# Fitting a minibinder to a patch of rings and charges

How do you grip a protein surface where aromatic rings sit among acidic, basic and amide side chains? Covering the rings can pay, but any polar group buried along the way loses its water and needs a new partner. That is the problem posed by the loops of this target, a low-complexity protein from Cyanobacteriota.

The target sequence, which may be one domain of the protein: MDRLTKDALLAAYQNGQRCFAAIDLTGAELFEVDLRQIDLQGSCLDESYIPYGNLSGAKLGGASLIKAHLGDVNLYGADLQAALLTGADLGRADLRGANLHEANLDGANLSGADLRGANLSATNLEGANLSAAKLEGANLKGANLSRCNLFRATGADLVESRCDSTTILPNGYNYGR

The starting design, a 76-residue minibinder: MLSEEEKKSVRKVAYVALGQFAPYMNAMGPEAYDRLYNFLVEEKEKGYDNMELYKKGLEFIEENYGEIIEREKAKQ

The predicted pose of the binder on its target:
Amino acid sequence: MDRLTKDALLAAYQNGQRCFAAIDLTGAELFEVDLRQIDLQGSCLDESYIPYGNLSGAKLGGASLIKAHLGDVNLYGADLQAALLTGADLGRADLRGANLHEANLDGANLSGADLRGANLSATNLEGANLSAAKLEGANLKGANLSRCNLFRATGADLVESRCDSTTILPNGYNYGR
Amino acid sequence: MLSEEEKKSVRKVAYVALGQFAPYMNAMGPEAYDRLYNFLVEEKEKGYDNMELYKKGLEFIEENYGEIIEREKAKQ
């Protein structure tokens, strides 16, 4: 997988290039960058730093974002199908309408994230923090919510999701109590 | 020494860095934000940019609150 520096990425993007599939951006320092509509399918962004970044409409299908720093990121309408987001920080991210189908969000921080209309079907949300997340219209069918914290989340439809006694519901009680 | 724009920028960095640890903020105590902010103001005065400040902020949180955070994680 070819490695690309931040400067090379940004220069190419500013010249109109949008296809950056299957590149190595591990640890990339992309604080507040504008990468709207970028195609990073299958790319590695593990441990990257993208707080306040704009990735609206980005194609991130199959990308790895393990432990990425995505606080306050704009991922509005992004495609994150089957992305690896294990341990990522997505606190207060804009994920409205994002496709997270089959994504792995094990242990991710999604506190305060806006997930309205997002597709979270078949996601792994084990141990994820969804406290205070907005979930109106989100699809959670088949999502694994073991050890997930939904305290003060709004609009969650948990029908057909996989809850157990370790799932903290929006009212603060564990599931089944 | 910092302009109001620079102070606003430091607050933005402190907010997102601390937000990564939102589940543990009660255990970290009421002064955690102010301590982080004041540290980052000092680092900003040395000329560090927002990316560097963010990393320094995370290191500051781990150095000063890492044991508290790990105890809270163990409680699930």
């Amino acid at each position: 997988m070819d490695r690309l520096t931040k400067d090379a990425l940004l220069a190419a993007y500013q010249n109109g290039q949008r296809c950056f599939a299957a590149i190595d951006l591990t640890g990339a320092e992309l604080f507040e960058v504008d990468l709207r509509q970028i195609d990073l399918q299958g790319s590695c962004l593990d441990e990257s730093y993208i707080p306040y970044g704009n990735l609206s409409g980005a194609k991130l299908g199959g990308a790895s974002l393990i432990k990425a720093h995505l606080g306050d990121v704009n991922l509005y309408g992004a495609d994150l199908q089957a992305a690896l987001l294990t341990g990522a920080d997505l606190g207060r991210a804009d994920l409205r309408g994002a496709n997270l189908h089959e994504a792995n969000l094990d242990g991710a921080n999604l506190s305060g994230a806006d997930l309205r209309g997002a597709n979270l079907s078949a996601t792994n949300l084990e141990g994820a923090n969804l406290s205070a997340a907005k979930l109106e219209g989100a699809n959670l069918k088949g999502a694994n919510l073991s050890r997930c914290n939904l305290f003060r989340a709004t609009g969650a439809d948990l029908v057909e999701s996989r809850c157990d006694s370790t799932t903290i519901l929006p009212n603060g009680y564990n599931y089944g109590r | 020494m910092l302009s109001e724009e620079e102070k606003k920028s430091v607050r933005k960095v402190a907010y997102v860095a601390l937000g990564q640890f939102a589940p543990y903020m009660n255990a970290m105590g009421p002064e955690a934000y102010d301590r982080l902010y004041n540290f980052l103001v000092e680092e900003k005065e040395k000329g560090y940019d927002n990316m560097e400040l963010y990393k320094k902020g995370l290191e500051f949180i781990e150095e000063n609150y890492g044991e508290i955070i790990e105890r809270e994680k163990a409680k699930q």

Every structure here is modeled, and every binding outcome is a prediction rather than a measurement. The binder meets the target through helices 1 and 3. Each round makes one substitution in the parent, meaning the best design so far, and compares the two.

## 1. M51K

Binder M51, on helix 3, rests against target E29, F31 and Y49. How does M51K affect predicted affinity?

Prediction: Affinity decreases sharply.

The variant has no reliable bound pose, so its contacts cannot be read. Lysine might have paired with E29, but placing a charge against two aromatic rings plausibly costs more than it returns. The parent keeps M51.

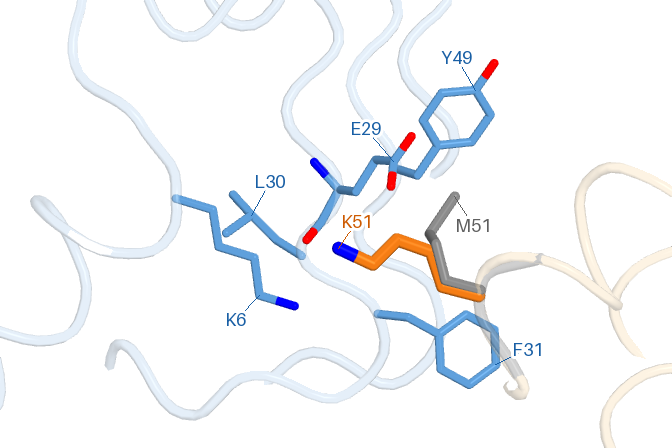
M51K laid onto the parent's pose, with the old side chain in gray, the new one in orange and target residues, including E29, F31 and Y49, in blue. Throughout, dashed lines are the polar contacts of just the one model drawn; the description keeps to bonds found in a majority of the models.

## 2. K55H

One turn along helix 3, binder K55 forms a salt bridge with target E29 and leans on Y49. What is the expected binding outcome of K55H?

Prediction: Probably greatly diminished binding.

No convincing complex emerges. Histidine is shorter than lysine and mostly uncharged at neutral pH, so it likely cannot maintain the salt bridge. K55 stays.

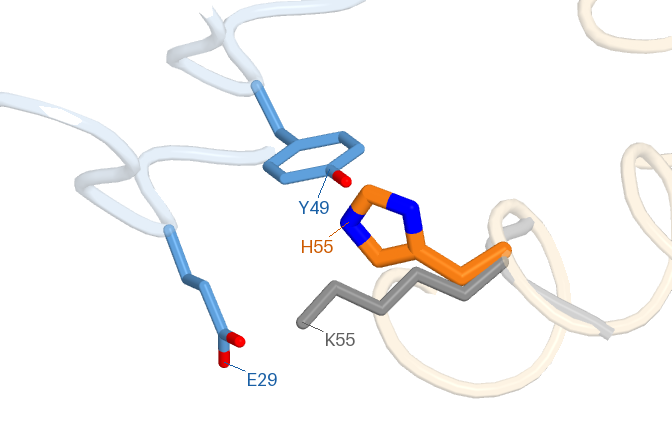
K55H overlaid on the parent's pose, beside target E29 and Y49.

## 3. M51E

Suppose M51E puts an acid in place of the binder methionine that touches target E29, F31 and Y49. Is a poorer binder expected?

Prediction: Yes, a far poorer one.

Again the binder's placement is uncertain. Repulsion from E29 may contribute, but since both charges fare badly here, the simpler inference is that this spot prefers a nonpolar side chain. The parent is unchanged.

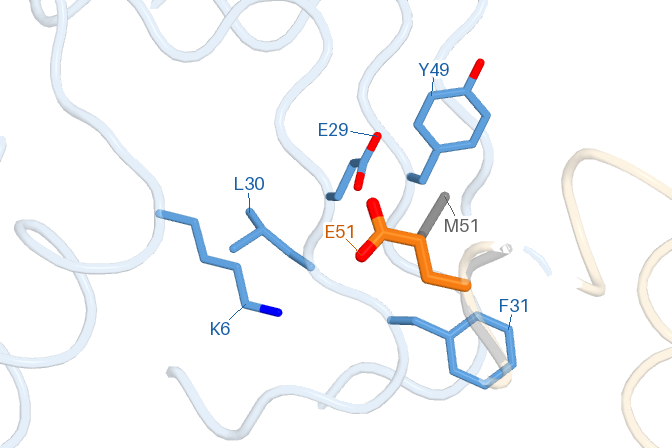
M51E superimposed on the parent's pose, near target E29, F31 and Y49.

## 4. N50S

Binder N50, also on helix 3, lies against target F31. After N50S, how well is the design expected to bind?

Prediction: Probably much less well than before.

Serine may be too short to reach the ring, or it may alter the local shape of the helix. Without a trustworthy pose, neither idea can be checked. N50 is retained.

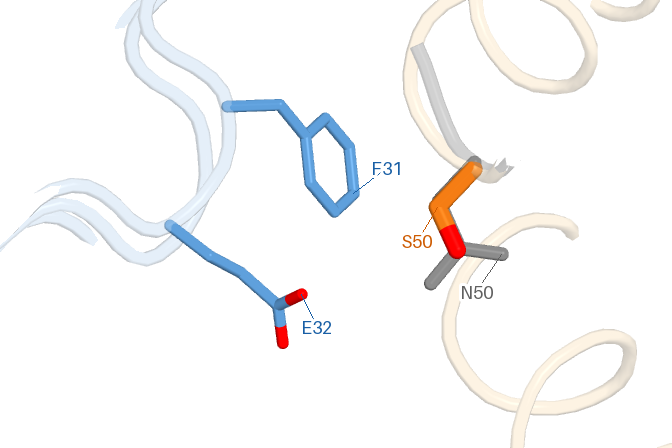
N50S placed on the parent's pose, with target F31 and E32.

## 5. Y54L

Binder Y54 extends from helix 3 to contact target F31, Y49, P51 and H69, and hydrogen-bonds to that histidine. What does Y54L do to predicted affinity?

Prediction: Affinity falls steeply.

The modeled complex is too uncertain to inspect. Leucine remains hydrophobic but has neither the flat ring nor the hydroxyl, and either loss could matter. The parent keeps its tyrosine.

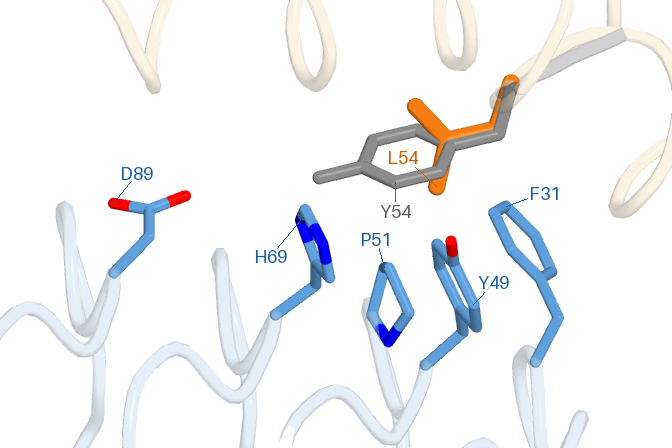
Y54L laid onto the parent's pose, among target F31, Y49, P51 and H69.

## 6. L58F

Farther along helix 3, binder L58 only grazes target H69. What binding outcome should we expect from L58F?

Prediction: Probably much weaker binding.

The variant settles into no dependable pose, and leucine's slight contact does little to explain so large a drop. Perhaps the bulkier ring crowds the interface or the binder's own core. The starting design remains the parent.

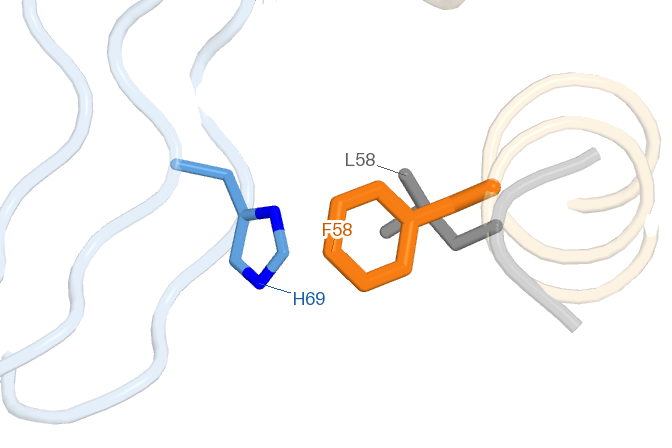
L58F beside target H69.

## 7. Y15R

On helix 1, binder Y15 sits against target R92. With Y15R in place, is the design expected to be a poorer binder?

Prediction: No, a far better one.

R15 still lies against R92 and shows a backbone hydrogen bond to it, while binder P23 gains a contact with target N129. Two positive charges now sit close together, which would normally count against a design. Arginines can stack their flat guanidinium groups, so the pairing may be tolerable, but the contacts do not clearly account for the size of the gain. Y15R is carried forward.

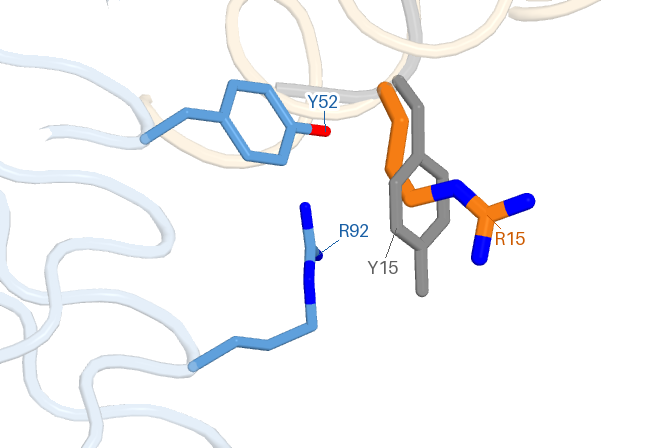
Y15R with target Y52 and R92.

## 8. Q20H

Binder Q20, on helix 1, hydrogen-bonds to target H69 and touches D89. How well should the design bind after Q20H?

Prediction: Probably better than before.

H20 stays against D89 and now hydrogen-bonds to it instead of H69. A charged carboxylate may be the stronger partner, and histidine has less flexibility to lose than glutamine. The parent becomes Y15R/Q20H.

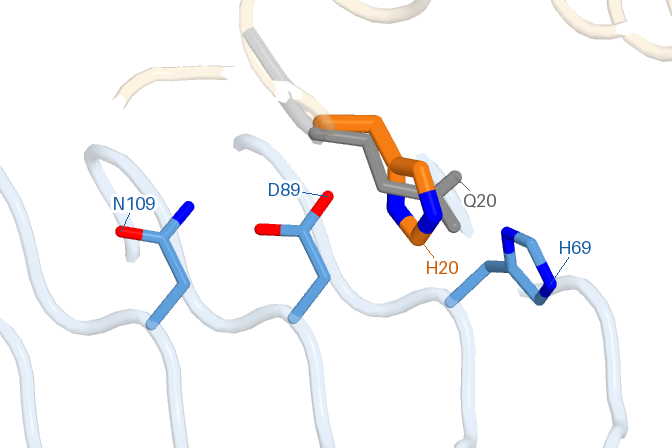
Q20H among target H69, D89 and N109.

## 9. M25V

Binder M25 lies in a loop and makes no consistent contact with the target. What effect does M25V have on computed affinity?

Prediction: No discernible effect.

Valine does not engage the target either, which probably explains why its smaller, branched shape matters so little. The parent keeps M25.

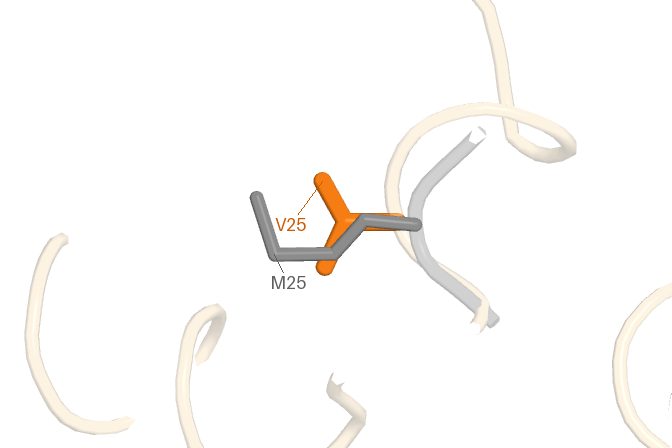
M25V, with no target residue near enough to draw.

## 10. M51I

Back on helix 3, binder M51 covers target E29, F31 and Y49. What is the expected outcome of M51I?

Prediction: Probably unchanged binding.

Isoleucine touches the same residues. Set beside lysine and glutamate, this suggests that the position needs hydrophobic bulk more than methionine's particular shape. With nothing gained, M51 stays.

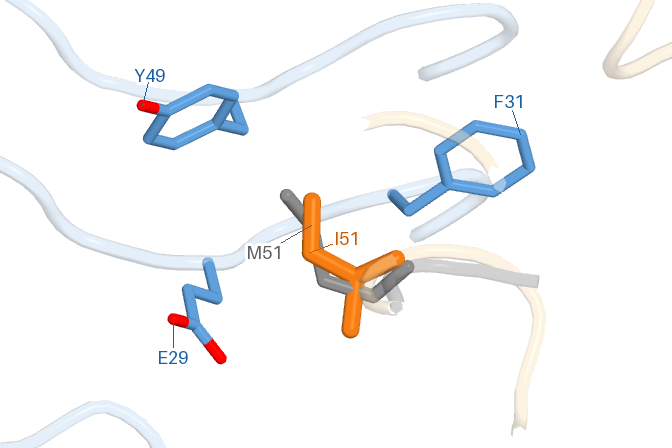
M51I against target E29, F31 and Y49.

## 11. Y54F

Binder Y54 nestles among target F31, Y49, P51 and H69, with a hydrogen bond to H69. Suppose Y54F removes its hydroxyl. Does the modeled design become a poorer binder?

Prediction: Yes, a much poorer one.

F54 keeps all the same neighbors but loses the hydrogen bond. This isolates what leucine could not: the ring alone is insufficient. The hydroxyl probably matters because it gives H69 a polar partner within the interface. Y54 is retained.

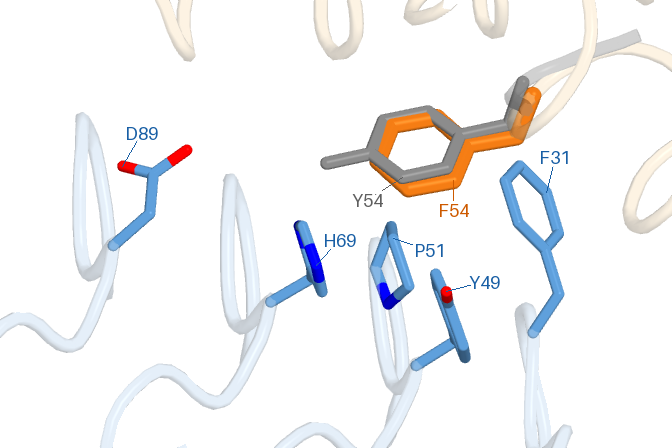
Y54F surrounded by target F31, Y49, P51 and H69.

## 12. K7L

Binder K7 sits early in helix 1, without any lasting target contact. After K7L, how well is the design expected to bind?

Prediction: Probably about as well as before.

Leucine likewise finds no steady partner, so the charge at this position appears to contribute little to the interface. The substitution is not carried forward.

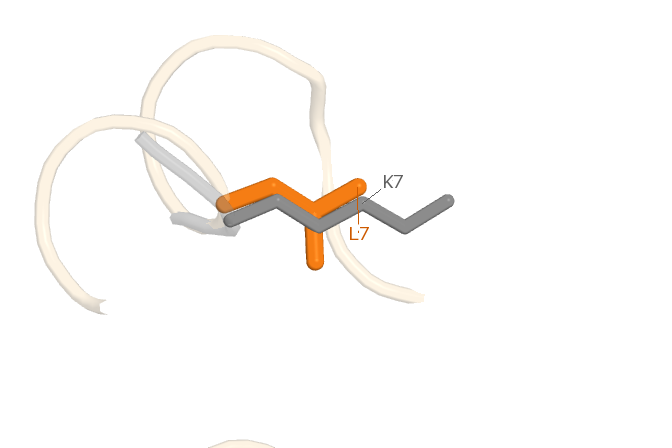
K7L, with no target residue within drawing distance.

## 13. R15Y

Binder R15 lies against target R92, like charges close together, and shares a backbone hydrogen bond with it. How does R15Y, which restores tyrosine with H20 now present, affect predicted affinity?

Prediction: Affinity decreases greatly.

Y15 retains both the packing and the backbone hydrogen bond, so that bond is unlikely to be the source of arginine's advantage. Attraction to nearby target acids such as D72 is conceivable, but the contacts leave the question open. R15 stays.

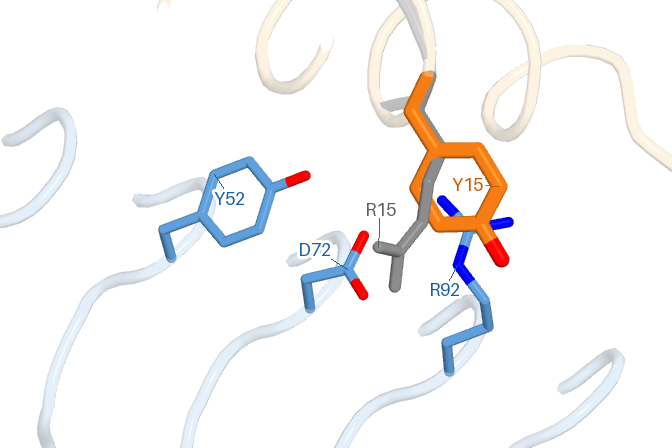
R15Y with target Y52, D72 and R92.

## 14. P23N

Binder P23, in the loop after helix 1, just brushes target N129. What binding outcome is expected for P23N?

Prediction: Probably improved binding.

N23 hydrogen-bonds to N129, and binder R15 gains a hydrogen bond to target Y52. Asparagine's amide can both donate and accept, whereas proline's side chain can do neither. A freer backbone may also help neighboring residues settle. The parent becomes Y15R/Q20H/P23N.

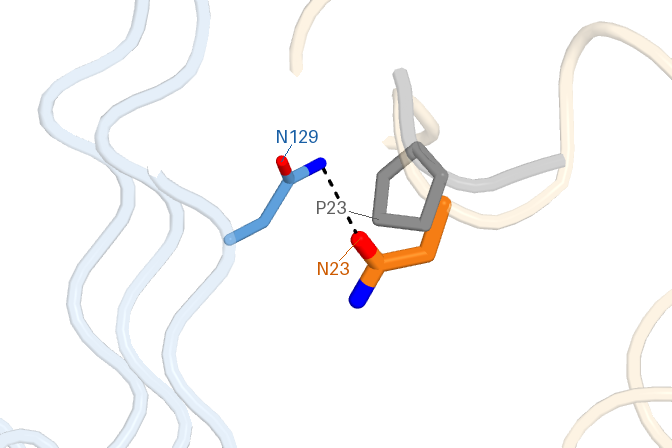
P23N next to target N129.

## 15. A22L

In the same loop, binder A22 makes glancing contact with target N109, S111 and N129. Would A22L be expected to make a poorer binder?

Prediction: Yes, a poorer one.

Despite its size, leucine only skims the same residues, and the hydrogen bond between binder R15 and target Y52 disappears. A greasy side chain probably offers these polar groups little and may nudge the binder out of position. A22 is kept.

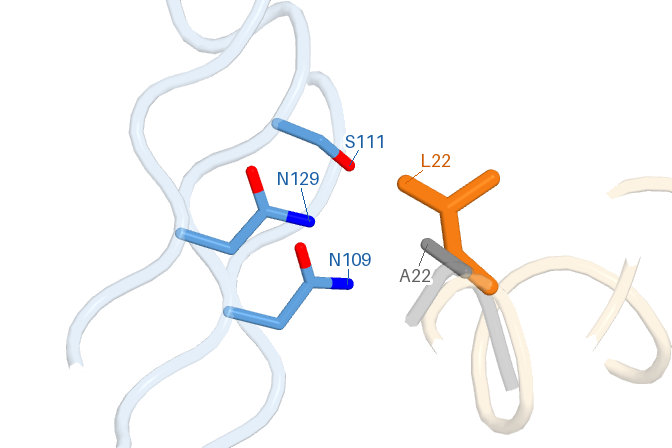
A22L near target N109, S111 and N129.

## 16. K12Y

Binder K12, on helix 1, forms a salt bridge with target E32 and lies against Y52, with which it shares a backbone hydrogen bond. How well should the design bind after K12Y?

Prediction: Probably far less well than before.

Tyrosine preserves both interactions with Y52 but cannot form the salt bridge, making the lost charge pair the likeliest cause. The parent keeps K12.

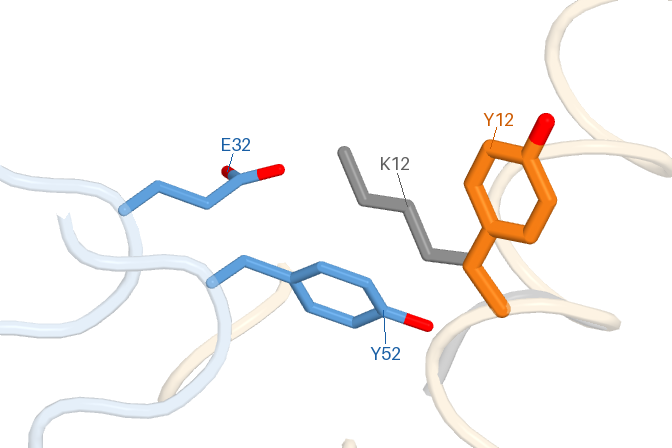
K12Y with target E32 and Y52.

## What this target wants

The best design overall carries Y15R/Q20H/P23N and is predicted to bind far better than the start, with a confidently modeled interface.

Its sequence: MLSEEEKKSVRKVARVALGHFANYMNAMGPEAYDRLYNFLVEEKEKGYDNMELYKKGLEFIEENYGEIIEREKAKQ

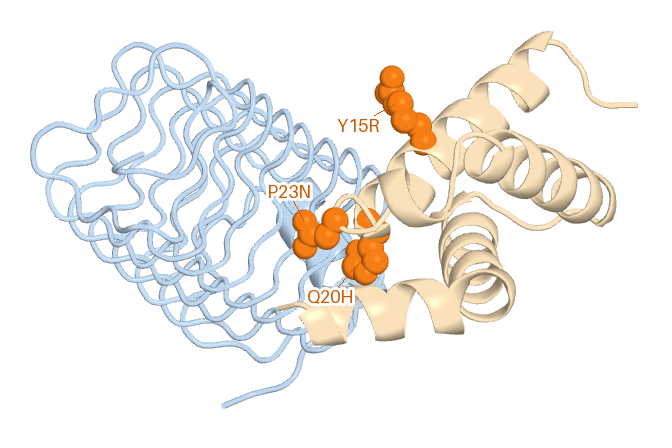
The whole final complex, with the target in pale blue, the binder in pale orange and the side chains of Y15R/Q20H/P23N as orange spheres.

On helix 3, the predictions favor nonpolar cover for target F31 and Y49. Binder position 51 can supply it with methionine or isoleucine, while position 54 calls for tyrosine, whose hydroxyl also reaches target H69. Lysines at binder positions 12 and 55 flank this patch and pair with target E32 and E29, respectively.

Along helix 1 and the following loop, the predictions favor polar side chains: histidine at 20 for target D89, asparagine at 23 for target N129, and arginine over tyrosine at 15, despite the nearness of target R92. Binder V16 touches target P51, Y52 and G71, and binder G19 makes a backbone hydrogen bond to target N109, though neither position is varied here. Away from the interface, K7L and M25V make no discernible predicted difference.

The predictions argue against putting a charge at binder position 51, shortening N50 to serine, or giving up either salt bridge or the Y54 hydroxyl. They also warn against treating a light contact as spare room, since the larger side chains tried at binder positions 22 and 58 both lower expected affinity.